Designing a minibinder against a Roseburia glycosyl transferase

The target is a family 2 glycosyl transferase from Roseburia, or possibly one domain of it. The binding site lies mainly on helices near its C-terminus, where aromatic and small hydrophobic side chains are bordered by lysines and arginines.

Target sequence: MCDRNKMIQVTAITAAYNAASYIENCIQSVLAQTVPCRMVIVDDASRDDTYAIAMRYAEEYPDRITVLKNEQNAGAAASRNRAVACATTPYVAILDADDWWQEDKTERQLKRLAETKADACYAGRELMHADGISTTKIVQVPETVTYHGLLKGNVIPCSSVLMRREDALQYPMTHDELHEDYIVWLSMLRDGKTFAGVNEPLLKSRLGETGKSRKKGKSARMTYGVYRYMGIPVWKAVYYFCCYAAAGCKKYAGARGKK

The binder has 90 residues, with three helices and aspartate-rich loops. Its first two helices make most of the contact.

Starting design: NLEELIDDFFLFFLEKWDEFFDKYDDDDKDDDDDDRDIYEISDYIIEFAEEVEEADDDDDDDIDEEKFYKIMKKIADFIAIMMKKARKKQ

Predicted complex (target, then binder):
């Protein structure tokens, strides 16, 4: 019989920075998956107990959890790329340190990939308060996405993505000054890779993000920067930004409106 | 060239866009005027997107003089609207 490690198909990829308050829940959700998963955690030179907590789990689960430590803060993109290079399974799944997964997330997404023959799979998310209690708000995702459709608004939650390790190596995350995950999804779709969605809240997304260095005052500039990085002509980039902005304005107005 | 001019102007617009929405992102605000301002901005964005899409002729990705003026005028109009609304709070 094959050894246990040869049967494991998925490695969770987690970049962690000052995540001591959250990382335990993140790790436990990977260990609780209905199909066994490996996990690579890259501690990005945290100043709190993040590394010590992660190492305690690696000591308890040496066949499942690997912890790497950056000597200095390198950012989420570089940390995720390092974790992908360390993984040995055919699939990797991205999980932010302040988020967690529903117990059957990995099983459902592997089934979805087998059914659709897609290259990558994403899922919907449930918004959680900082204390982990549900807001009851579900963010839905489409079952398919196209390159031009994604240019009009990034509907793919990064912490929900399960993809082939070979693709993660071919499309590394770069440009921390932009939306690095959006660049990867767009590049893959442009090159003919396919994505399938599971419209179930398999990702539990914690509000009050601290993982990315994304400031509110730079989000629009970063989105336009992605279009220009992708080589999109200025007037088309303006058009796609307007689509993105209109969707954001509707969301903003809806959030403030009384029902 | 015209593409560079639009790119530079649009980057200036994006800086103002981000500043504007940072100013409106206030948990304690419960002001109907603020909600109306957001709807007006949304309407302008939708109208502008439709005009840019209508000018998107699949035959040519390059910007010509007509597309340039349409884009520049709409960006300038939107900046003026945003600046007026921001200053009324002073």
């Amino acid at each position: 019989m094959c050894d246990r490690n040869k049967m494991i198909q998925v490695t969770a990829i987690t970049a962690a920075y000052n995540a001591a308050s959250y990382i335990e829940n993140c790790i436990q959700s990977v260990l609780a998956q209905t199909v066994p998963c490996r996990m690579v955690i890259v501690d990005d030179a945290s100043r709190d107990d993040t590394y010590a907590i992660a190492m305690r789990y690696a000591e308890e689960y040496p066949d499942r959890i690997t912890v790497l430590k950056n000597e200095q803060n390198a950012g989420a993109a570089a940390s995720r790329n390092r974790a992908v290079a360390c993984a040995t399974t055919p699939y990797v799944a991205i999980l932010d340190a302040d988020d967690w997964w529903q117990e059957d997330k990995t099983e459902r997404q592997l089934k979805r990939l087998a059914e659709t023959k897609a290259d990558a799979c994403y899922a919907g998310r449930e918004l959680m308060h900082a204390d982990g209690i549900s807001t009851t708000k579900i963010v839905q995702v489409p079952e398919t996405v196209t390159y031009h459709g994604l240019l009009k608004g990034n509907v793919i939650p990064c912490s929900s993505v399960l993809m082939r390790r070979e693709d993660a190596l071919q499309y590394p995350m770069t440009h921390d000054e932009l939306h690095e995950d959006y660049i990867v999804w767009l590049s893959m779709l442009r090159d003919g890779k396919t994505f399938a969605g599971v419209n179930e809240p398999l990702l539990k997304s914690r509000l009050g993000e601290t993982g990315k260095s994304r400031k509110k005052g730079k989000s629009a500039r970063m989105t336009y920067g992605v279009y220009r990085y992708m080589g999109i002509p200025v007037w088309k980039a303006v058009y796609y930004f307007c689509c993105y902005a209109a969707a954001g304005c509707k969301k903003y107005a809806g959030a403030r409106g009384k029902k | 060239n015209l593409e560079e001019l639009i790119d530079d102007f649009f980057l200036f617009f994006l800086e103002k866009w981000d500043e504007f929405f940072d100013k409106y992102d206030d948990d304690d605000k419960d002001d109907d005027d603020d909600d109306r301002d957001i709807y007006e901005i949304s309407d302008y964005i939708i109208e502008f997107a439709e005009e840019v899409e209508e000018a998107d002729d699949d035959d040519d990705d390059d910007i010509d003089e007509e597309k340039f003026y349409k884009i520049m005028k709409k960006i300038a109009d939107f900046i003026a609207i945003m600046m007026k609304k921001a200053r009324k709070k002073q």

All structures and binding effects described here are computed, and none has been measured. Each trial mutates the working design, meaning the best so far, and is compared with it. Mutations always refer to the binder.

1. The first trial combines F13E, D25Y and A49L. F13 in helix 1 rests against target F241, D25 in the first loop touches target K216, and A49 in helix 2 meets target Y239. The set is predicted to be very harmful, and the starting design stays. No reliable pose emerges. Putting a charge beside an aromatic ring or crowding the space around A49 could be responsible, but the three effects cannot be separated.

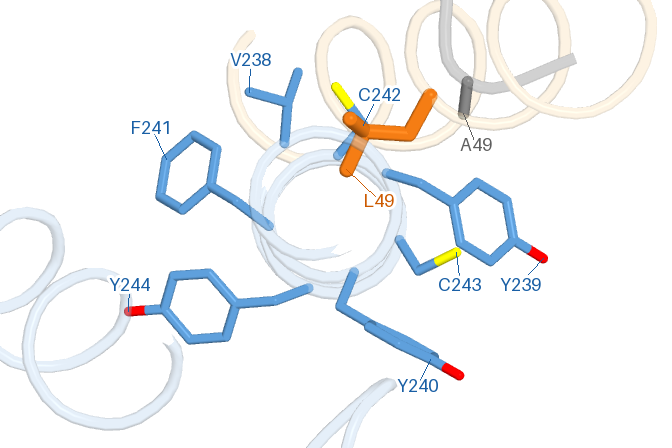
A49L, with the variant laid onto the earlier pose near target Y239 and C242; in close-ups the old side chain is gray, the new one orange and target residues blue. Here and below, any dashes link polar atoms that lie close in one sampled model; some don't hold up in repeat predictions, and the text doesn't count them.

2. Y24Q replaces a loop tyrosine that lies against target Y252. Predicted affinity is about the same, so the mutation is not kept. Q24 has no steady contact with the target, and a backbone hydrogen bond between binder D61 and target W235 also disappears. The contact between the two tyrosines seems to contribute little.

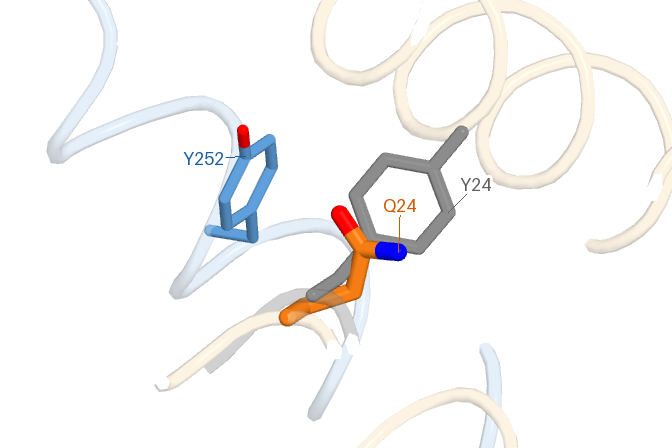
Y24Q beside target Y252.

3. Next come E3W, D7W and D34T. In helix 1, E3 and D7 both touch target V234, and D7 also forms a hydrogen bond with target Y224 and a salt bridge with target R228. D34, in the loop, only grazes target R256. Together the mutations are predicted to destabilize the complex greatly, and they are dropped. The binder cannot be placed with confidence. Tryptophan cannot reproduce the charge pairing of D7, which is one plausible cause among the three changes.

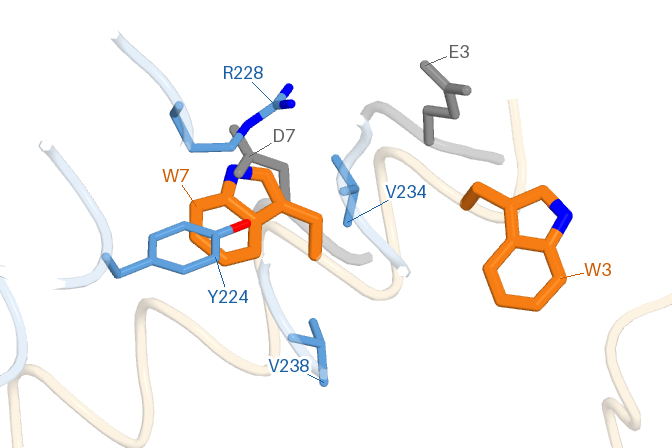
E3W and D7W, with the variant laid onto the earlier pose near target Y224, R228 and V234.

4. This trial joins D7E, D18L and D25V. D7 bonds to target Y224 and R228, and D25 touches target K216. D18, late in helix 1, nestles against target G217, K218 and A220 and hydrogen bonds to the backbone of A220 and R221. Predicted affinity is much lower, and the set is discarded. There is no dependable pose to inspect. D7E preserves its charge, whereas leucine at 18 has no side-chain atoms able to hydrogen bond, making D18L the more natural suspect.

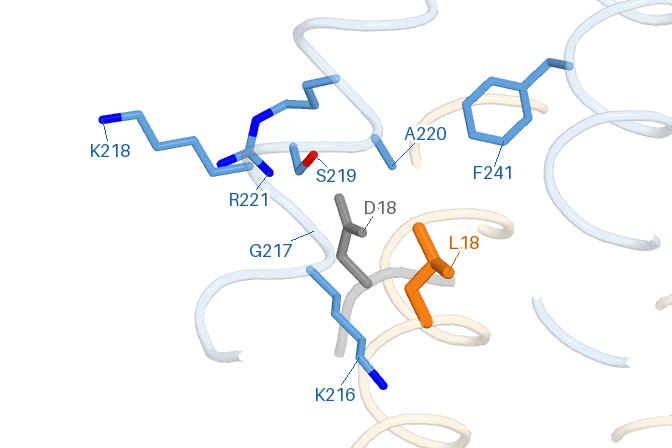
D18L beside the target stretch from K216 to R221.

5. D7T alone changes the aspartate that contacts target Y224, R228 and V234. It is predicted to be very harmful and is not adopted. Again the model finds no convincing pose. Threonine is uncharged, has a short reach and is less suited to a helix, so the likely lesson is that position 7 needs a carboxylate to engage the tyrosine and arginine.

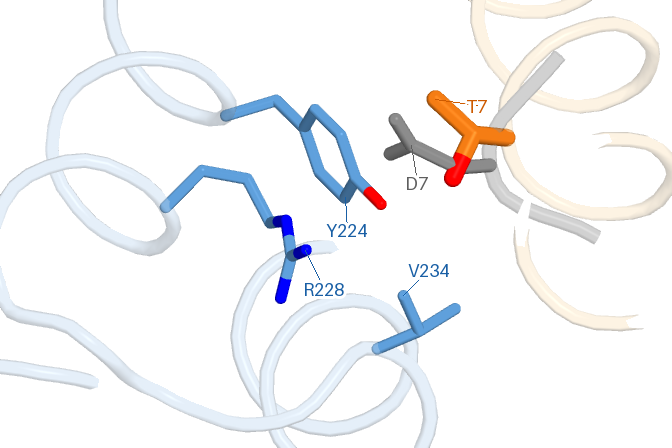
D7T near target Y224, R228 and V234.

6. Y24M puts a flexible, nonpolar side chain in place of the ring that meets target Y252. The mutation is predicted to be harmless but no help, leaving the working design unchanged. M24 still touches Y252, though the pose shifts: binder D43 takes over from D35 as the salt-bridge partner of target R256, and binder I38 and Y39 lose contacts. As with glutamine, an aromatic ring appears optional here.

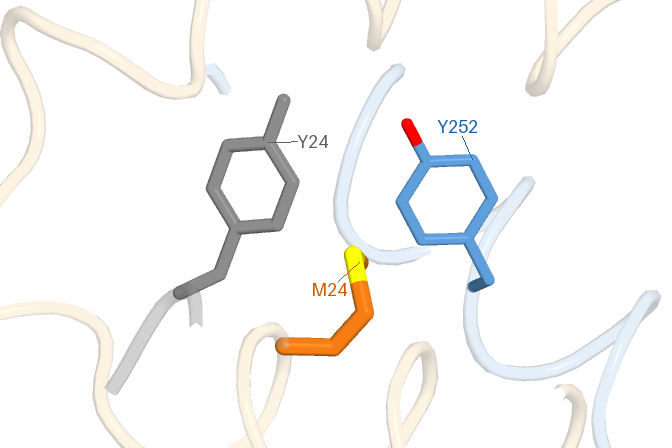
Y24M beside target Y252, with the old binder laid onto the new pose.

7. W17I, D18Y and I38W are tried together. W17 in helix 1 covers target A220, F241, A245 and C249, D18 bonds to the target backbone at A220 and R221, and I38 in helix 2 touches target Y252 and A253. The combination is predicted to destabilize the complex severely and is set aside. No trustworthy pose results. Losing a broad ring and a carboxylate while adding bulk at 18 and 38 offers several possible explanations.

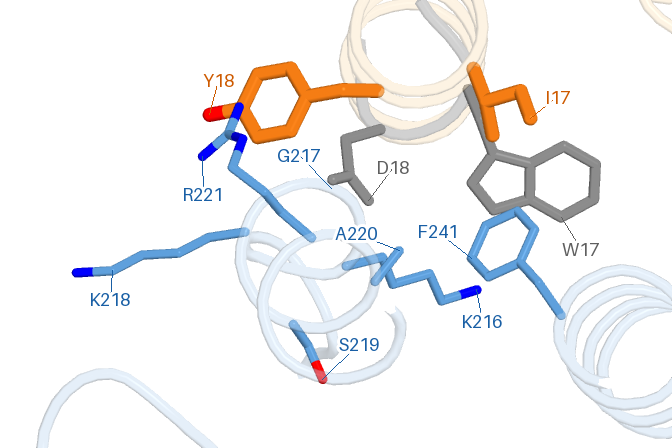
W17I and D18Y near target G217, A220, R221 and F241.

8. W17M, D18I and Y24F alter the tryptophan on target F241 and its neighbors, the aspartate at the target backbone, and the tyrosine on target Y252. Predicted affinity is lower, so none is carried forward. The pose is again uncertain. Since position 24 has tolerated larger changes, the cost more likely comes from 17, 18 or both.

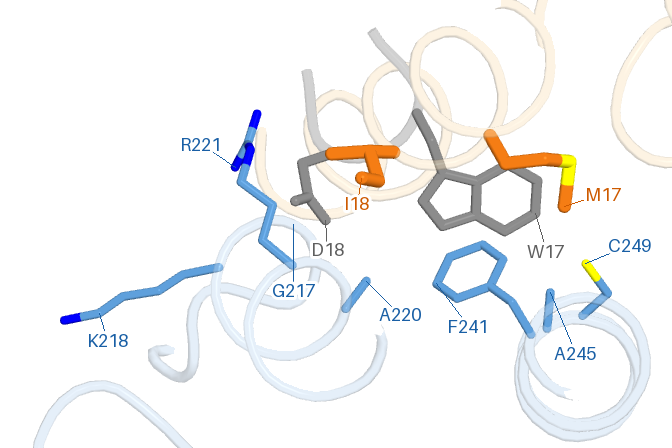
W17M and D18I near target A220, R221, F241 and A245.

9. I6L changes an isoleucine early in helix 1 that sits against target V234. It is predicted to be very helpful, and the variant becomes the working design. L6 touches the same valine, so the contacts do not explain the size of the gain. Leucine generally favors a helix more than the beta-branched isoleucine does, and its shape may fit V234 better.

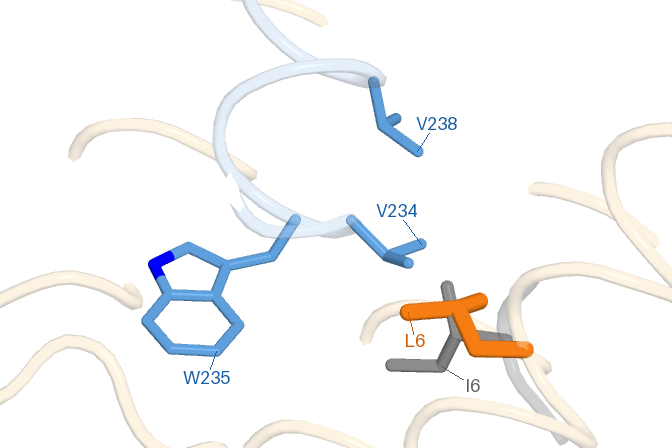
I6L near target V234, W235 and V238.

10. Y24E changes a residue that, in the new working design, has a backbone hydrogen bond with target Y252. Predicted affinity is far lower, and tyrosine stays. E24 touches Y252, but the hydrogen bond is absent. Glutamine and methionine were tolerated, so another negative charge in this very acidic loop may be the problem. Those trials preceded I6L, however, so the comparison is imperfect.

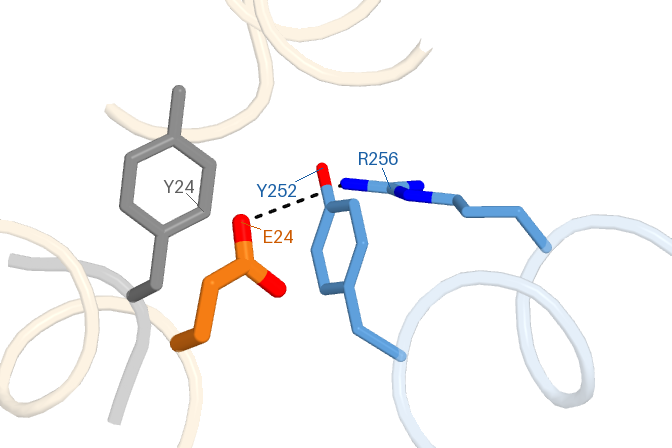
Y24E near target Y252 and R256.

11. D27N removes the charge from a loop residue with no steady target contact. The change is predicted to be harmless, with no benefit, and is not retained. N27 also stays clear of the target. Elsewhere, binder F21, Y24 and D61 lose interactions with target C249, Y252 and K236 respectively, which suggests these matter little in this pose.

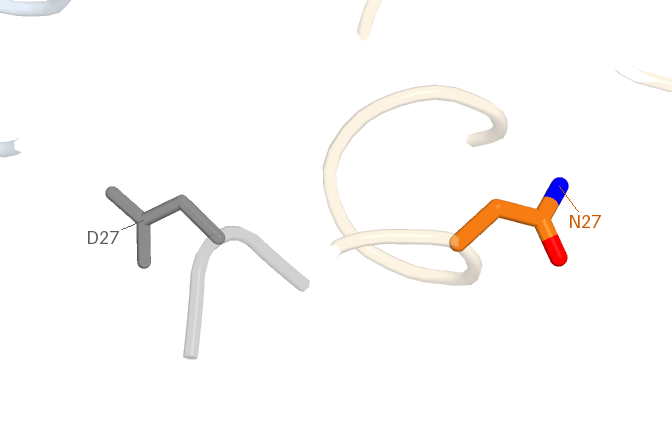
D27N, with the old binder laid onto the new pose and no target residue close enough to be drawn.

12. F68Y adds a hydroxyl to a helix 3 residue that has no lasting contact with the target. This is predicted to destabilize the complex, so F68 remains. Y68 reaches target W235, as do binder I71 and I75, but the pose shifts. Binder F13 and W17 leave target F241, and W17 also leaves A220. The new contacts at the edge probably fail to make up for those lost in the center.

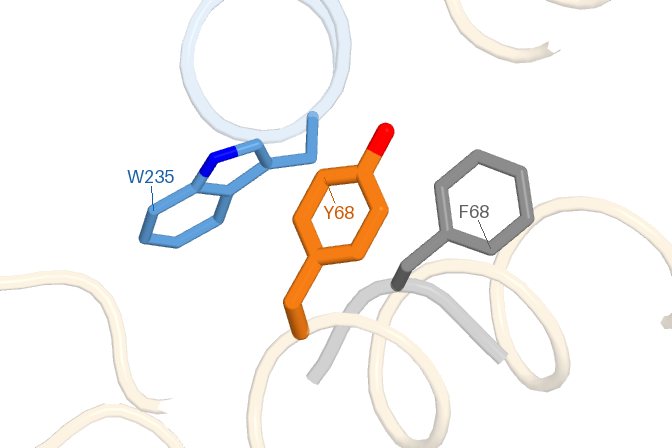
F68Y beside target W235, with the old binder laid onto the new pose.

13. E3D shortens a glutamate that, in the working design, touches target V234 and hydrogen bonds to its backbone. Predicted affinity is lower, and the mutation is rejected. D3 only brushes V234, and in the shifted pose binder F48 and A49 lose hold of target V238 and Y239. With the charge unchanged, reach seems to be what matters.

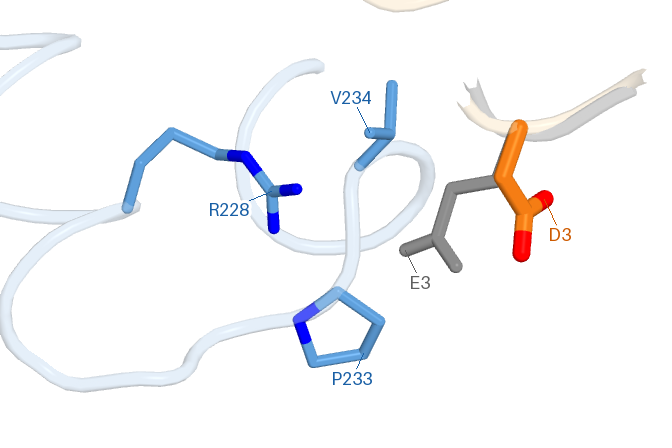
E3D near target R228, P233 and V234.

14. D18L is now tested alone, replacing the aspartate that lies against target G217, K218 and A220 and bonds to the backbone of A220 and R221. It is predicted to be very harmful, and D18 stays. The variant has no reliable pose. Backbone NH groups at the start of a helix lack partners within that helix, and aspartate is well suited to capping them. Leucine cannot do so, and this loss could also account for trial 4.

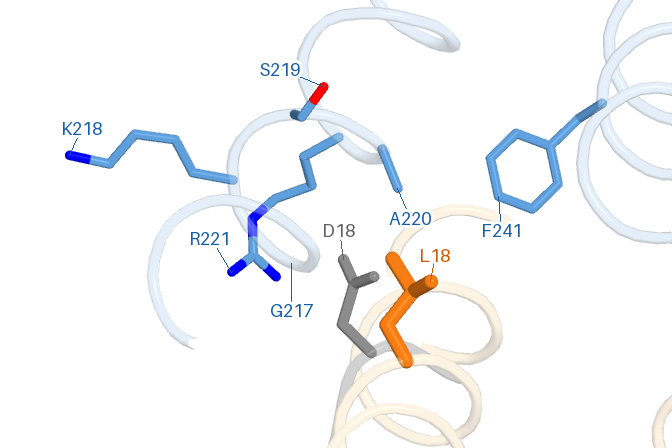
D18L near target G217, S219, A220 and R221.

15. This trial combines D7E, W17Y and D28G. D7 contacts target Y224, R228 and V234, W17 covers target A220, F241, A245 and C249, and D28 in the loop has no steady partner. The set is predicted to stabilize the complex, and all three mutations enter the working design. E7 keeps the hydrogen bond and salt bridge and now also packs against Y224. Y17 retains its neighbors except C249, while G28 skims target K137 and K251. The pose shifts, with binder D18 gaining a hydrogen bond to the backbone of target S219 and binder D27 pairing with target R125. A longer acid, a smaller ring and a more flexible loop may each contribute, but none can be credited individually.

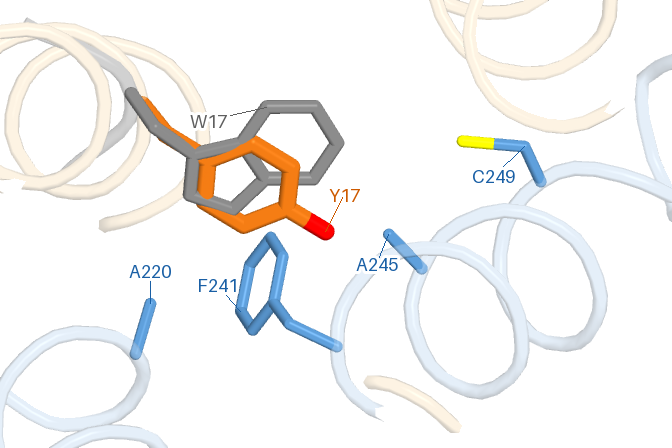
W17Y near target A220, F241, A245 and C249.

16. D18Q, D25E and E53M come next. D18 now bonds to the target backbone from S219 to R221, D25 has a backbone hydrogen bond with target K251, and E53 in helix 2 lies against target Y239. Predicted affinity is much lower, so the working design stands. E25 forms a salt bridge with target K216 and M53 still touches Y239, but Q18 reaches only target G217. The pose shifts, and binder L14 comes away from target A220 and R221. Losing the helix cap is a likely contributor, even with a polar replacement.

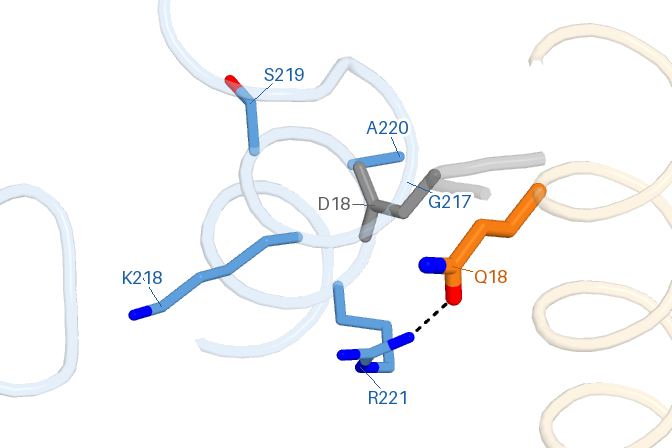
D18Q beside the target stretch from G217 to R221.

17. E53M is tried by itself, making the side chain against target Y239 nonpolar. It is predicted to be harmful and is left out. M53 keeps that contact, while distant ones change: binder D27 loses target R125, and binder D31 and Y39 lose target Y252. The local contacts offer no clear explanation, though an acid may suit this lysine-rich surface better. The predicted loss is smaller than in trial 16, suggesting that D18Q, D25E or both added to the damage there.

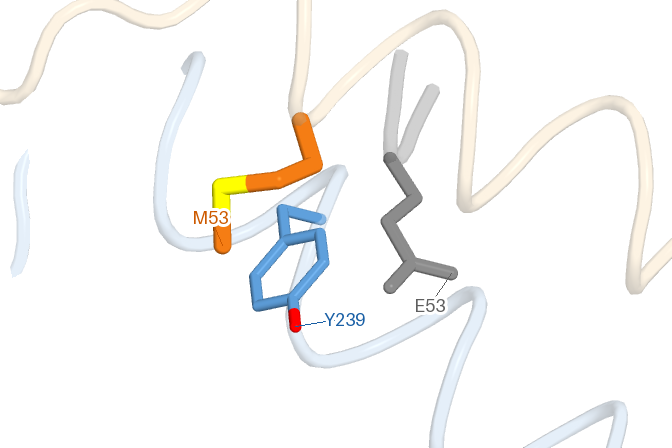
E53M beside target Y239.

The best design overall is the one from trial 15, carrying I6L, D7E, W17Y and D28G. Its predicted affinity is much higher than that of the starting design, and its interface is modelled with confidence.

Final design: NLEELLEDFFLFFLEKYDEFFDKYDDDGKDDDDDDRDIYEISDYIIEFAEEVEEADDDDDDDIDEEKFYKIMKKIADFIAIMMKKARKKQ

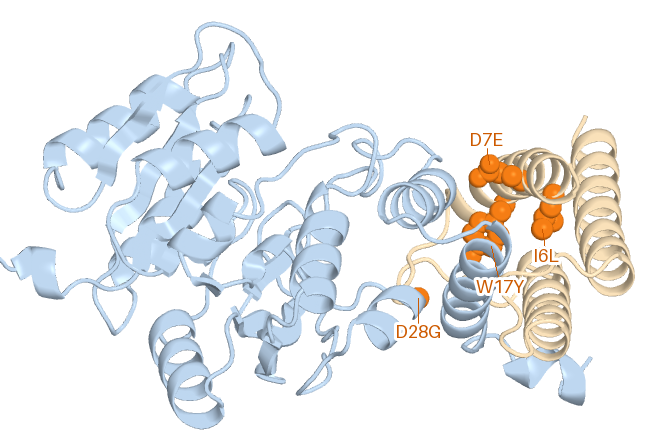
The final complex, with the target pale blue, the binder pale orange and side chains that differ from the start shown as orange spheres.

The predictions favor a binder whose first helix lays hydrophobic side chains along the target and anchors them with acids at both ends. At one end, position 3 favors glutamate over aspartate for reaching the backbone of target V234, position 6 favors leucine over isoleucine, and position 7 favors an acid facing target Y224 and R228. At the other, aspartate at 18 caps the target helix at S219 to R221, and every variant that replaced it has lower predicted affinity.

Between these anchors, binder F10, L11, L14 and an aromatic residue at 17 cover the patch around target A220, Y224 and F241. Helix 2 adds I45, I46, F48, A49 and V52 along the target surface from Y239 to K250, with glutamate favored over methionine at 53. Most of these hydrophobic positions were never varied alone, so their role is inferred from the modelled structure.

The first loop appears more tolerant of neutral substitutions. The predictions argue against glutamate at 24, against removing or shortening the anchoring acids at 3 and 7 or replacing D18, and against gaining contacts with target W235 at the expense of the central packing on F241.